Designing a nanobody against a restriction-modification specificity subunit

The target is specificity subunit S of a type I restriction-modification system from Limosilactobacillus reuteri, or possibly one domain of it. The site is a mostly helical surface near the end of the chain, flanked by loops. All structures and binding effects here come from computation, not experiment.

Target sequence: MSSHLNGNLSNITIITSGKRPKKKFDNKSSVAKYPIVGASKIMGYTDRYLYNESILTTGRVGTHGVIQRFRKPVWVSDNSFVFKTEHEDYLFEILNNWIKYSALNRGSTQPLITQTDLKNIDIYVPTKEEFYHFESVVTPLTDQQFSLISENDNLKKAKAALLSKLF

Starting nanobody: QVQLVESGGGSVQAGGSLRLSCAASGVTISTSAMGWFRQAPGKQREFVAAIGRGGRYLYYADSVKGRFTITRDNAKNTMYLQMDSLKPEDTAVYYCNAIVVLAPGGAAEYWGQGTQVTVSS

This is the structural model for those sequences.
């Protein structure tokens, strides 16, 4: 429905920048267990994490508007923002569907968005009841999506292993 | 079938306390979102408090925060609303609510019959 803008992005989320990793490896291994999150994709692996909690990320420098979700330990690079919120499913919809990232870009040669510009984006901030209804429906679906993705990955690995034995 | 049955309502003087119960059947409360709403005469039903699936997220209307506490007992399949420092403005019929996600991709909302809370000055 039509909603008036009654707040800004910082009302529903903490926004921080990632940090440059001290070590970066191309592949996951016993000494490089944790993904390094870049602006739009995983950019390598490292030996420690910055976050071991549910977070969203998007690019600060370079590619903008790709919203990534992580629920396992990761390192987030300094070219990305990290969003921590009690309303992750709502924030995900806002970040994916309501923000014109091109209007926020301050870089001409290298795309760049500032933390201040993100924090000040006008949004509709739901009431407690609206959050209750929205999240009660959406959060179980999001949880199921993560579970199904993990199950599909495991099934793909099992199928590939079985086929390699047969052929 | 899902049924929600409220109890624990009654009359109390301002400053007093009451504890409401919502006994659920046909649904497991630990995997459901559950809440309390209230409706005073001549007013629209308003949100009071809720507890999200798994019990991690609690929601309170500003008018009751700090005075009301929502909890649940998974073994008894019952949600509670502890109401302290009651005010005449809390006088209403209180309703239990549950939101149950039905696979695949559907959700159903259930309501109890309500229990009267009257706070006299």
């Amino acid at each position: 429905m039509s909603s008036h803008l009654n707040g800004n992005l910082s009302n529903i989320t903490i926004i921080t920048s990632g940090k440059r990793p001290k070590k970066k490896f191309d592949n996951k291994s016993s000494v490089a267990k944790y993904p390094i999150v870049g602006a739009s994709k995983i950019m390598g692996y490292t030996d420690r994490y910055l976050y071991n909690e549910s977070i969203l990320t998007t690019g600060r420098v370079g590619t903008h508007g790709v919203i990534q979700r992580f629920r396992k330990p990761v390192w987030v690079s300094d070219n990305s923002f990290v969003f921590k919120t009690e309303h992750e499913d709502y924030l995900f919809e806002i970040l994916n569907n309501w923000i014109k990232y091109s209007a926020l870009n301050r870089g001409s040669t290298q795309p760049l968005i500032t933390q201040t510009d993100l924090k000040n984006i006008d949004i509709y901030v739901p009431t407690k009841e609206e959050f209750y209804h929205f999240e009660s429906v959406v959060t179980p679906l999001t949880d199921q999506q993560f579970s199904l993705i993990s199950e599909n990955d495991n099934l793909k690995k099992a199928k590939a292993a079985l086929l390699s034995k047969l052929f | 079938q899902v049924q929600l049955v409220e109890s624990g309502g009654g009359s109390v003087q301002a400053g007093g306390s009451l504890r409401l119960s919502c006994a659920a059947s046909g649904v497991t409360i630990s995997t459901s979102a559950m809440g309390w709403f209230r409706q005073a005469p001549g007013k629209q039903r308003e949100f009071v408090a809720a507890i999200g699936r798994g019990g991690r997220y609690l929601y309170y209307a500003d008018s009751v925060k700090g005075r009301f506490t929502i909890t649940r007992d998974n073994a008894k399949n019952t949600m509670y609303l502890q109401m302290d420092s009651l005010k005449p403005e809390d006088t209403a019929v209180y309703y239990c609510n549950a939101i149950v996600v039905l696979a695949p991709g559907g959700a159903a909302e259930y309501w109890g019959q309500g229990t009267q809370v009257t706070v006299s000055s």

Residues are numbered sequentially along each chain, not by an antibody scheme. At the start, target Y132 lies against binder A33, F37, F47, A50, Y59 and I99, and hydrogen-bonds to binder N97 and the G35 backbone. Every swap is in the binder, and each candidate is built from and compared with the best design so far, called the reference.

Problem. What follows from R53→F, Y57→W and Y59→W in CDR2, with A107→G in CDR3?

Solution. Predicted binding is reduced. In the reference, binder R53 rests on target P140, and binder Y59 contacts target F131 and Y132 and hydrogen-bonds to E135. Binder Y57 and A107 only graze the target. Tryptophan at 59 removes the hydroxyl and adds bulk, but the candidate has no reliable pose to reveal which swap matters.

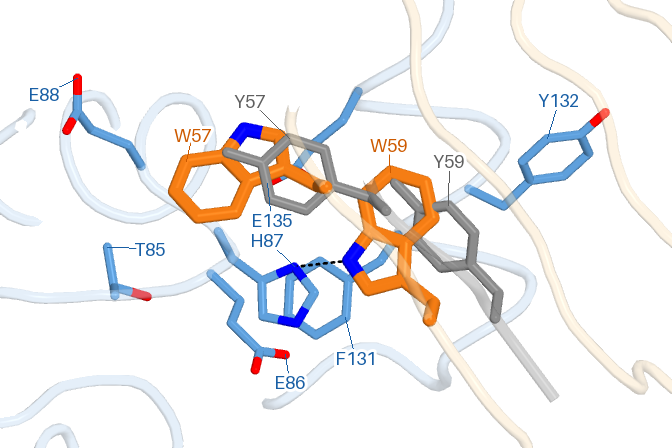
Y59→W and Y57→W near target E86, H87, F131, Y132 and E135, with old side chains gray, new ones orange and target residues blue. Each close-up shows one of several predicted models, with close polar atoms joined by dashes; a bond that most other predictions lack is treated as absent in the text.

Problem. How does Y59→F in CDR2 fare with I99→R and G105→R in CDR3?

Solution. Predicted affinity decreases sharply, and the pose becomes uncertain. Binder I99 sits against target Y132, H133 and S136, where a long, charged arginine plausibly fits badly. Binder Y59 also loses its hydroxyl, while G105 has no lasting contact to lose. The effects cannot be separated.

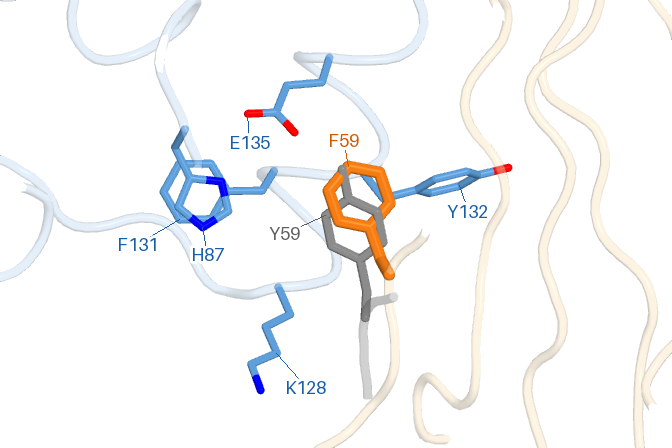
Y59→F beside target H87, K128, F131, Y132 and E135.

Problem. Consider R53→I, Y57→H and Y59→F in CDR2, plus A98→P in CDR3. What happens?

Solution. The combination is predicted to be very damaging, with no dependable pose. Binder A98 only brushes target Y132, but it lies between N97 and I99, which both engage that ring. Proline might distort this backbone, though the CDR2 swaps may also contribute.

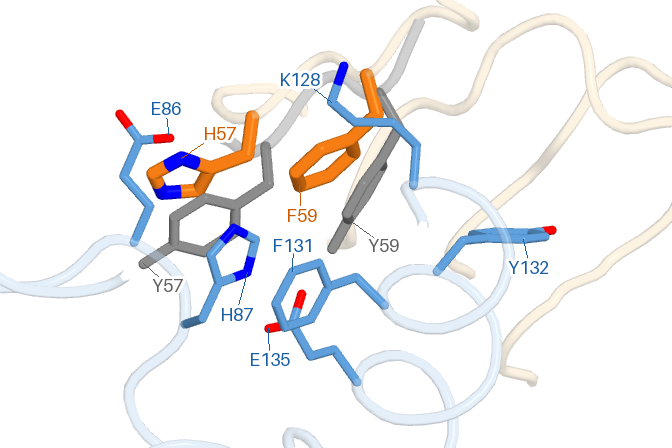
Y59→F and Y57→H, overlaid on the reference pose, near target E86, H87, F131, Y132 and E135.

Problem. What is the effect of G35→V in CDR1 with A50→V and Y57→H in CDR2?

Solution. Predicted binding is much weaker. Binder G35 and A50 are small residues directly against target Y132, so branched valines could take the space its ring needs. This remains an inference, since the candidate cannot be placed with confidence and position 57 changes too.

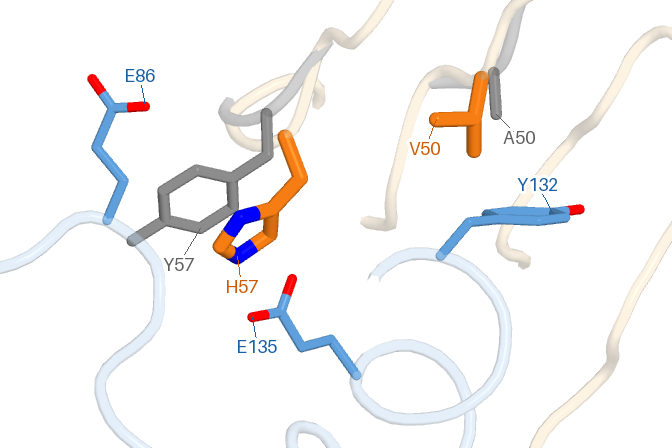
Y57→H and A50→V, overlaid on the reference pose, near target E86, Y132 and E135.

Problem. Take A33→S in CDR1, G52→L in CDR2 and A103→P in CDR3. How does this candidate compare?

Solution. Predicted binding is improved. Binder S33 gives up alanine's contact with target Y132 but hydrogen-bonds to S136. Binder L52 lies against target Y132 and E135, where glycine made no lasting contact, and P103 stays off the target. The hydrogen bond and added packing are plausible causes, though neither is isolated. All three swaps enter the reference.

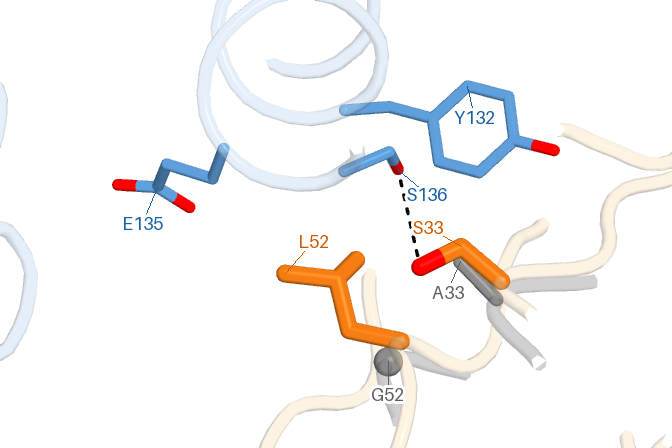
A33→S and G52→L with target Y132, E135 and S136.

Problem. What comes of L52→R, R53→S, Y57→T and Y59→F, all in CDR2?

Solution. Predicted binding is about unchanged. Binder R52 leaves target Y132 but touches T139 and forms a salt bridge with E135. Binder S53 and T57 have only faint contact with target P140 and E86, respectively. Binder F59 keeps target F131 and Y132 but loses H87 and the hydrogen bond to E135, while S33 gains contact with Y132.

Gains may offset losses here, and Y59→F evidently need not disrupt the modelled complex. The reference stays.

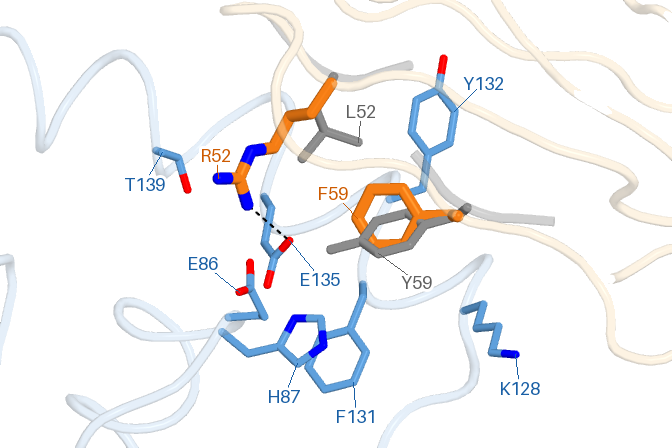
Y59→F and L52→R among target H87, F131, Y132, E135 and T139.

Problem. What does R53→Y in CDR2 do alone?

Solution. Predicted affinity increases. Binder R53 lay against target P140, and tyrosine keeps that contact while also reaching D143. Aromatic rings pack well against proline, which may explain the gain. As the only swap, it earns the credit and joins the reference.

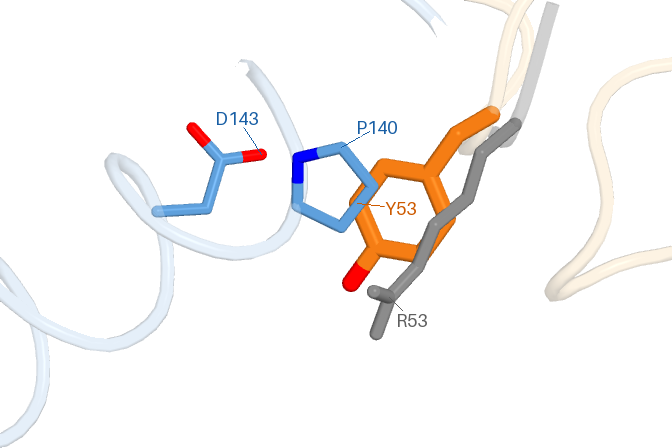
R53→Y beside target P140 and D143.

Problem. How do I29→V in CDR1, Y57→G in CDR2, and L102→Y and G106→T in CDR3 work together?

Solution. The set is predicted to be advantageous. Binder position 57 loses its contact with target E86, and the other swapped positions have no lasting contact before or after. Elsewhere, binder Y53 gains a hydrogen bond to target D143, and binder Y59 now touches target K128. The loops may settle differently, but the swapped residues' own contacts do not explain the gain. All four swaps are carried forward.

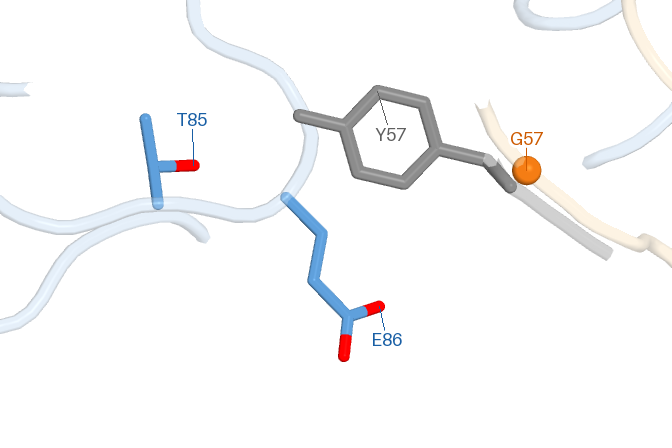
Y57→G near target T85 and E86.

Problem. What results from G35→L in CDR1, Y53→H in CDR2 and N97→Y in CDR3?

Solution. Predicted binding is greatly reduced, and no convincing pose emerges. Binder G35 and N97 both hydrogen-bond to target Y132, and larger residues could crowd it. Histidine at 53 may also fail to match tyrosine's reach across target T139, P140 and D143.

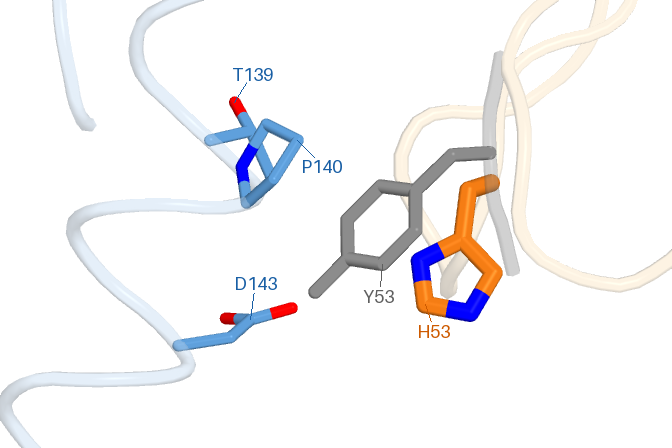
Y53→H, overlaid on the reference pose, with target T139, P140 and D143.

Problem. What does M34→H in CDR1 change?

Solution. The swap is predicted to be harmless, with no clear benefit. Either residue only skims target Y132. This side chain usually points into the nanobody core, which may explain why the interface hardly responds. The reference keeps methionine.

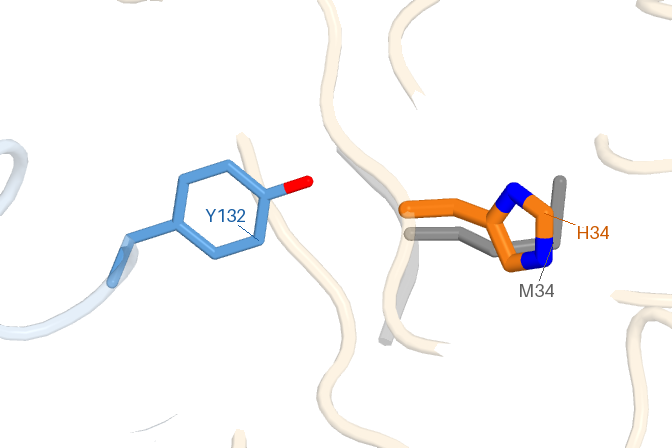
M34→H near target Y132.

Problem. Suppose Y53→M in CDR2 accompanies N97→M, I99→M and V101→Y in CDR3. What is the result?

Solution. Predicted affinity falls steeply, leaving no trustworthy pose. Methionine cannot reproduce the hydrogen bonds from binder Y53 to target D143 or binder N97 to target Y132. Binder I99 and V101 fit along the helix, V101 against target V137, P140 and L141, and longer replacements may spoil that fit. Any of these could contribute.

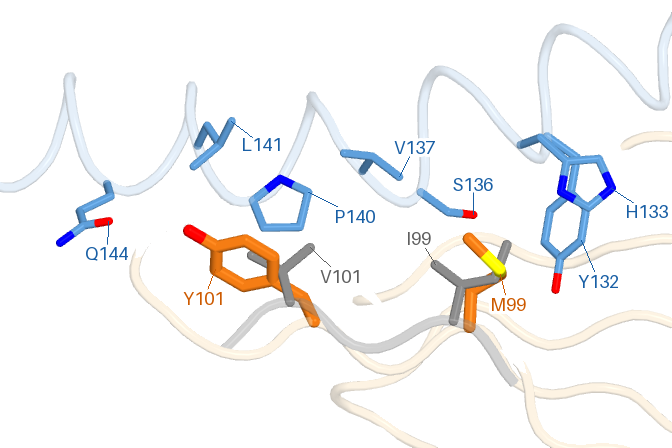
V101→Y and I99→M along target Y132, H133, S136, V137, P140 and L141.

Problem. How does G35→M in CDR1 perform with V101→L and G105→N in CDR3?

Solution. These swaps are predicted to be very harmful, and the pose is unresolved. Leucine enlarges binder V101 at its hydrophobic patch, while binder G105 only grazes target L141. Valine, leucine and methionine at 35 all accompany large predicted losses, suggesting little room beside target Y132, although none is tried alone.

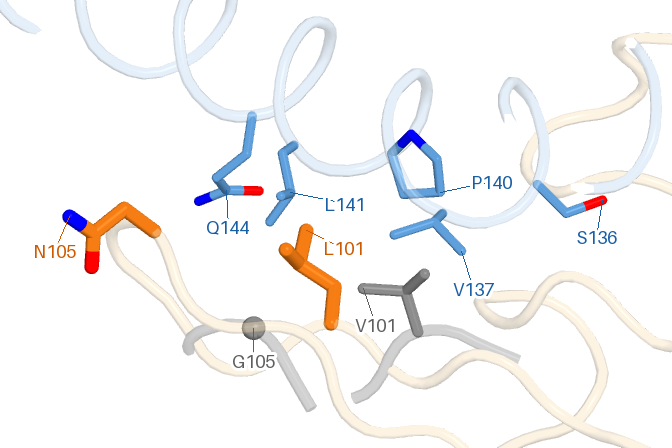
V101→L and G105→N near target S136, V137, P140, L141 and Q144.

Problem. What happens with R56→H in CDR2?

Solution. Predicted binding is essentially unchanged. Binder R56 touches target T139 and forms a salt bridge with D143, but sits near the positive target R71. Histidine keeps T139, hydrogen-bonds to D143 and avoids the like-charge pairing. The lost attraction and relieved repulsion may cancel. Arginine stays.

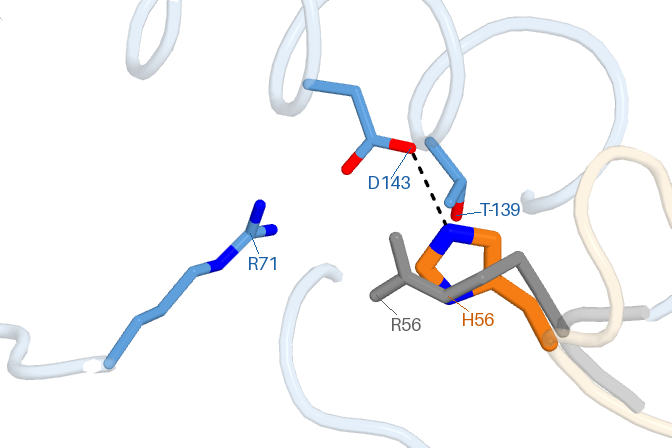
R56→H with target R71, T139 and D143.

Problem. What about S32→A in CDR1 with P104→S, T106→S and A107→S in CDR3?

Solution. The set is predicted to be tolerated, ranking about level with the reference. Binder positions 32 and 106 remain off the target, 104 loses faint contacts with target L141 and Q144, and 107 still touches target V137. The backbone of binder Y102 gains a hydrogen bond to target Q144, without evident net benefit. These swaps are not kept.

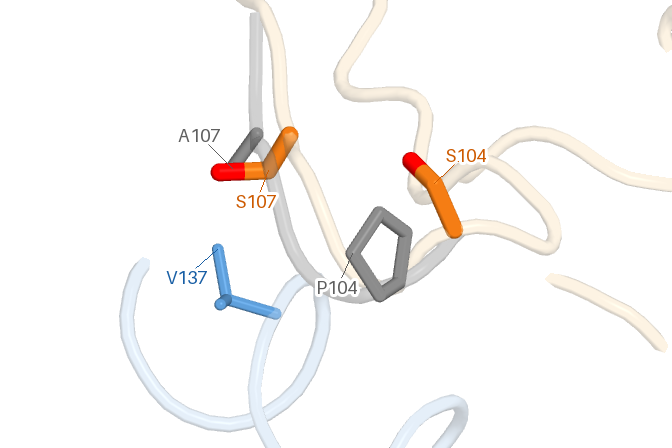
A107→S and P104→S, with target V137.

Problem. What follows from L52→Y and Y59→F in CDR2 with N97→V and A98→D in CDR3?

Solution. Predicted binding is far weaker, with no credible pose. Binder L52 fits against target Y132, E135 and S136, where a rigid ring may be awkward. Phenylalanine at 59 cannot keep the hydrogen bonds to target H87 and E135, nor valine at 97 the one to Y132. Aspartate at 98 may also bury a charge. No single cause can be assigned.

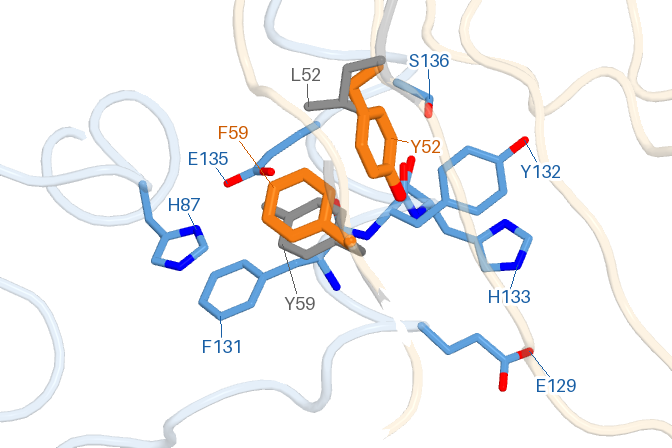
Y59→F and L52→Y, overlaid on the reference pose, near target H87, F131, Y132, E135 and S136.

The best design carries I29→V, A33→S, G52→L, R53→Y, Y57→G, L102→Y, A103→P and G106→T. Its predicted binding is much stronger than that of the start, and its interface is modelled with confidence.

Final nanobody: QVQLVESGGGSVQAGGSLRLSCAASGVTVSTSSMGWFRQAPGKQREFVAAILYGGRGLYYADSVKGRFTITRDNAKNTMYLQMDSLKPEDTAVYYCNAIVVYPPGTAAEYWGQGTQVTVSS

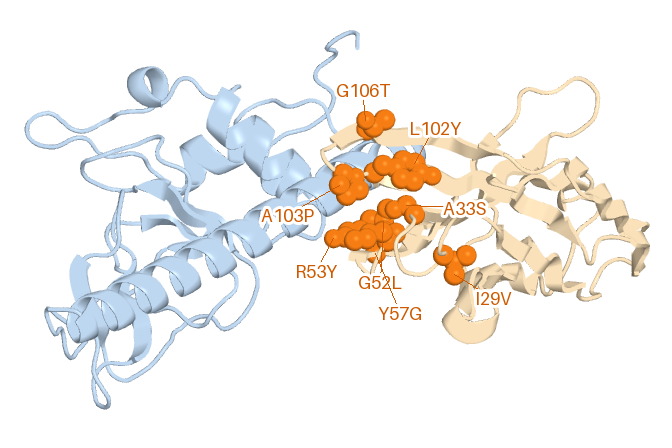
The whole final complex, with the target pale blue, the binder pale orange and side chains that differ from the start as orange spheres.

The predictions favor a close-fitting pocket for target Y132: small binder residues at 35 and 50, aromatic F37 and F47, hydrophobic L52 and I99, and a hydrogen bond from N97. Along the helix, they favor binder S33 for target S136, compact V101 for V137, P140 and L141, and Y53 for P140 and D143. That tyrosine is the only gain traced to a single swap.

Around this core, binder Y59 hydrogen-bonds to target H87 and E135, though phenylalanine is tolerated in one combination. Binder D62 pairs with target K128, and either arginine or histidine at binder 56 suits target D143. Binder position 57 needs no large side chain.

The predictions argue against enlarging binder 35, 50 or 101, replacing N97 or I99, and putting proline or aspartate at 98. Each warning rests on combined swaps with uncertain poses, so it marks a likely risk rather than an isolated effect.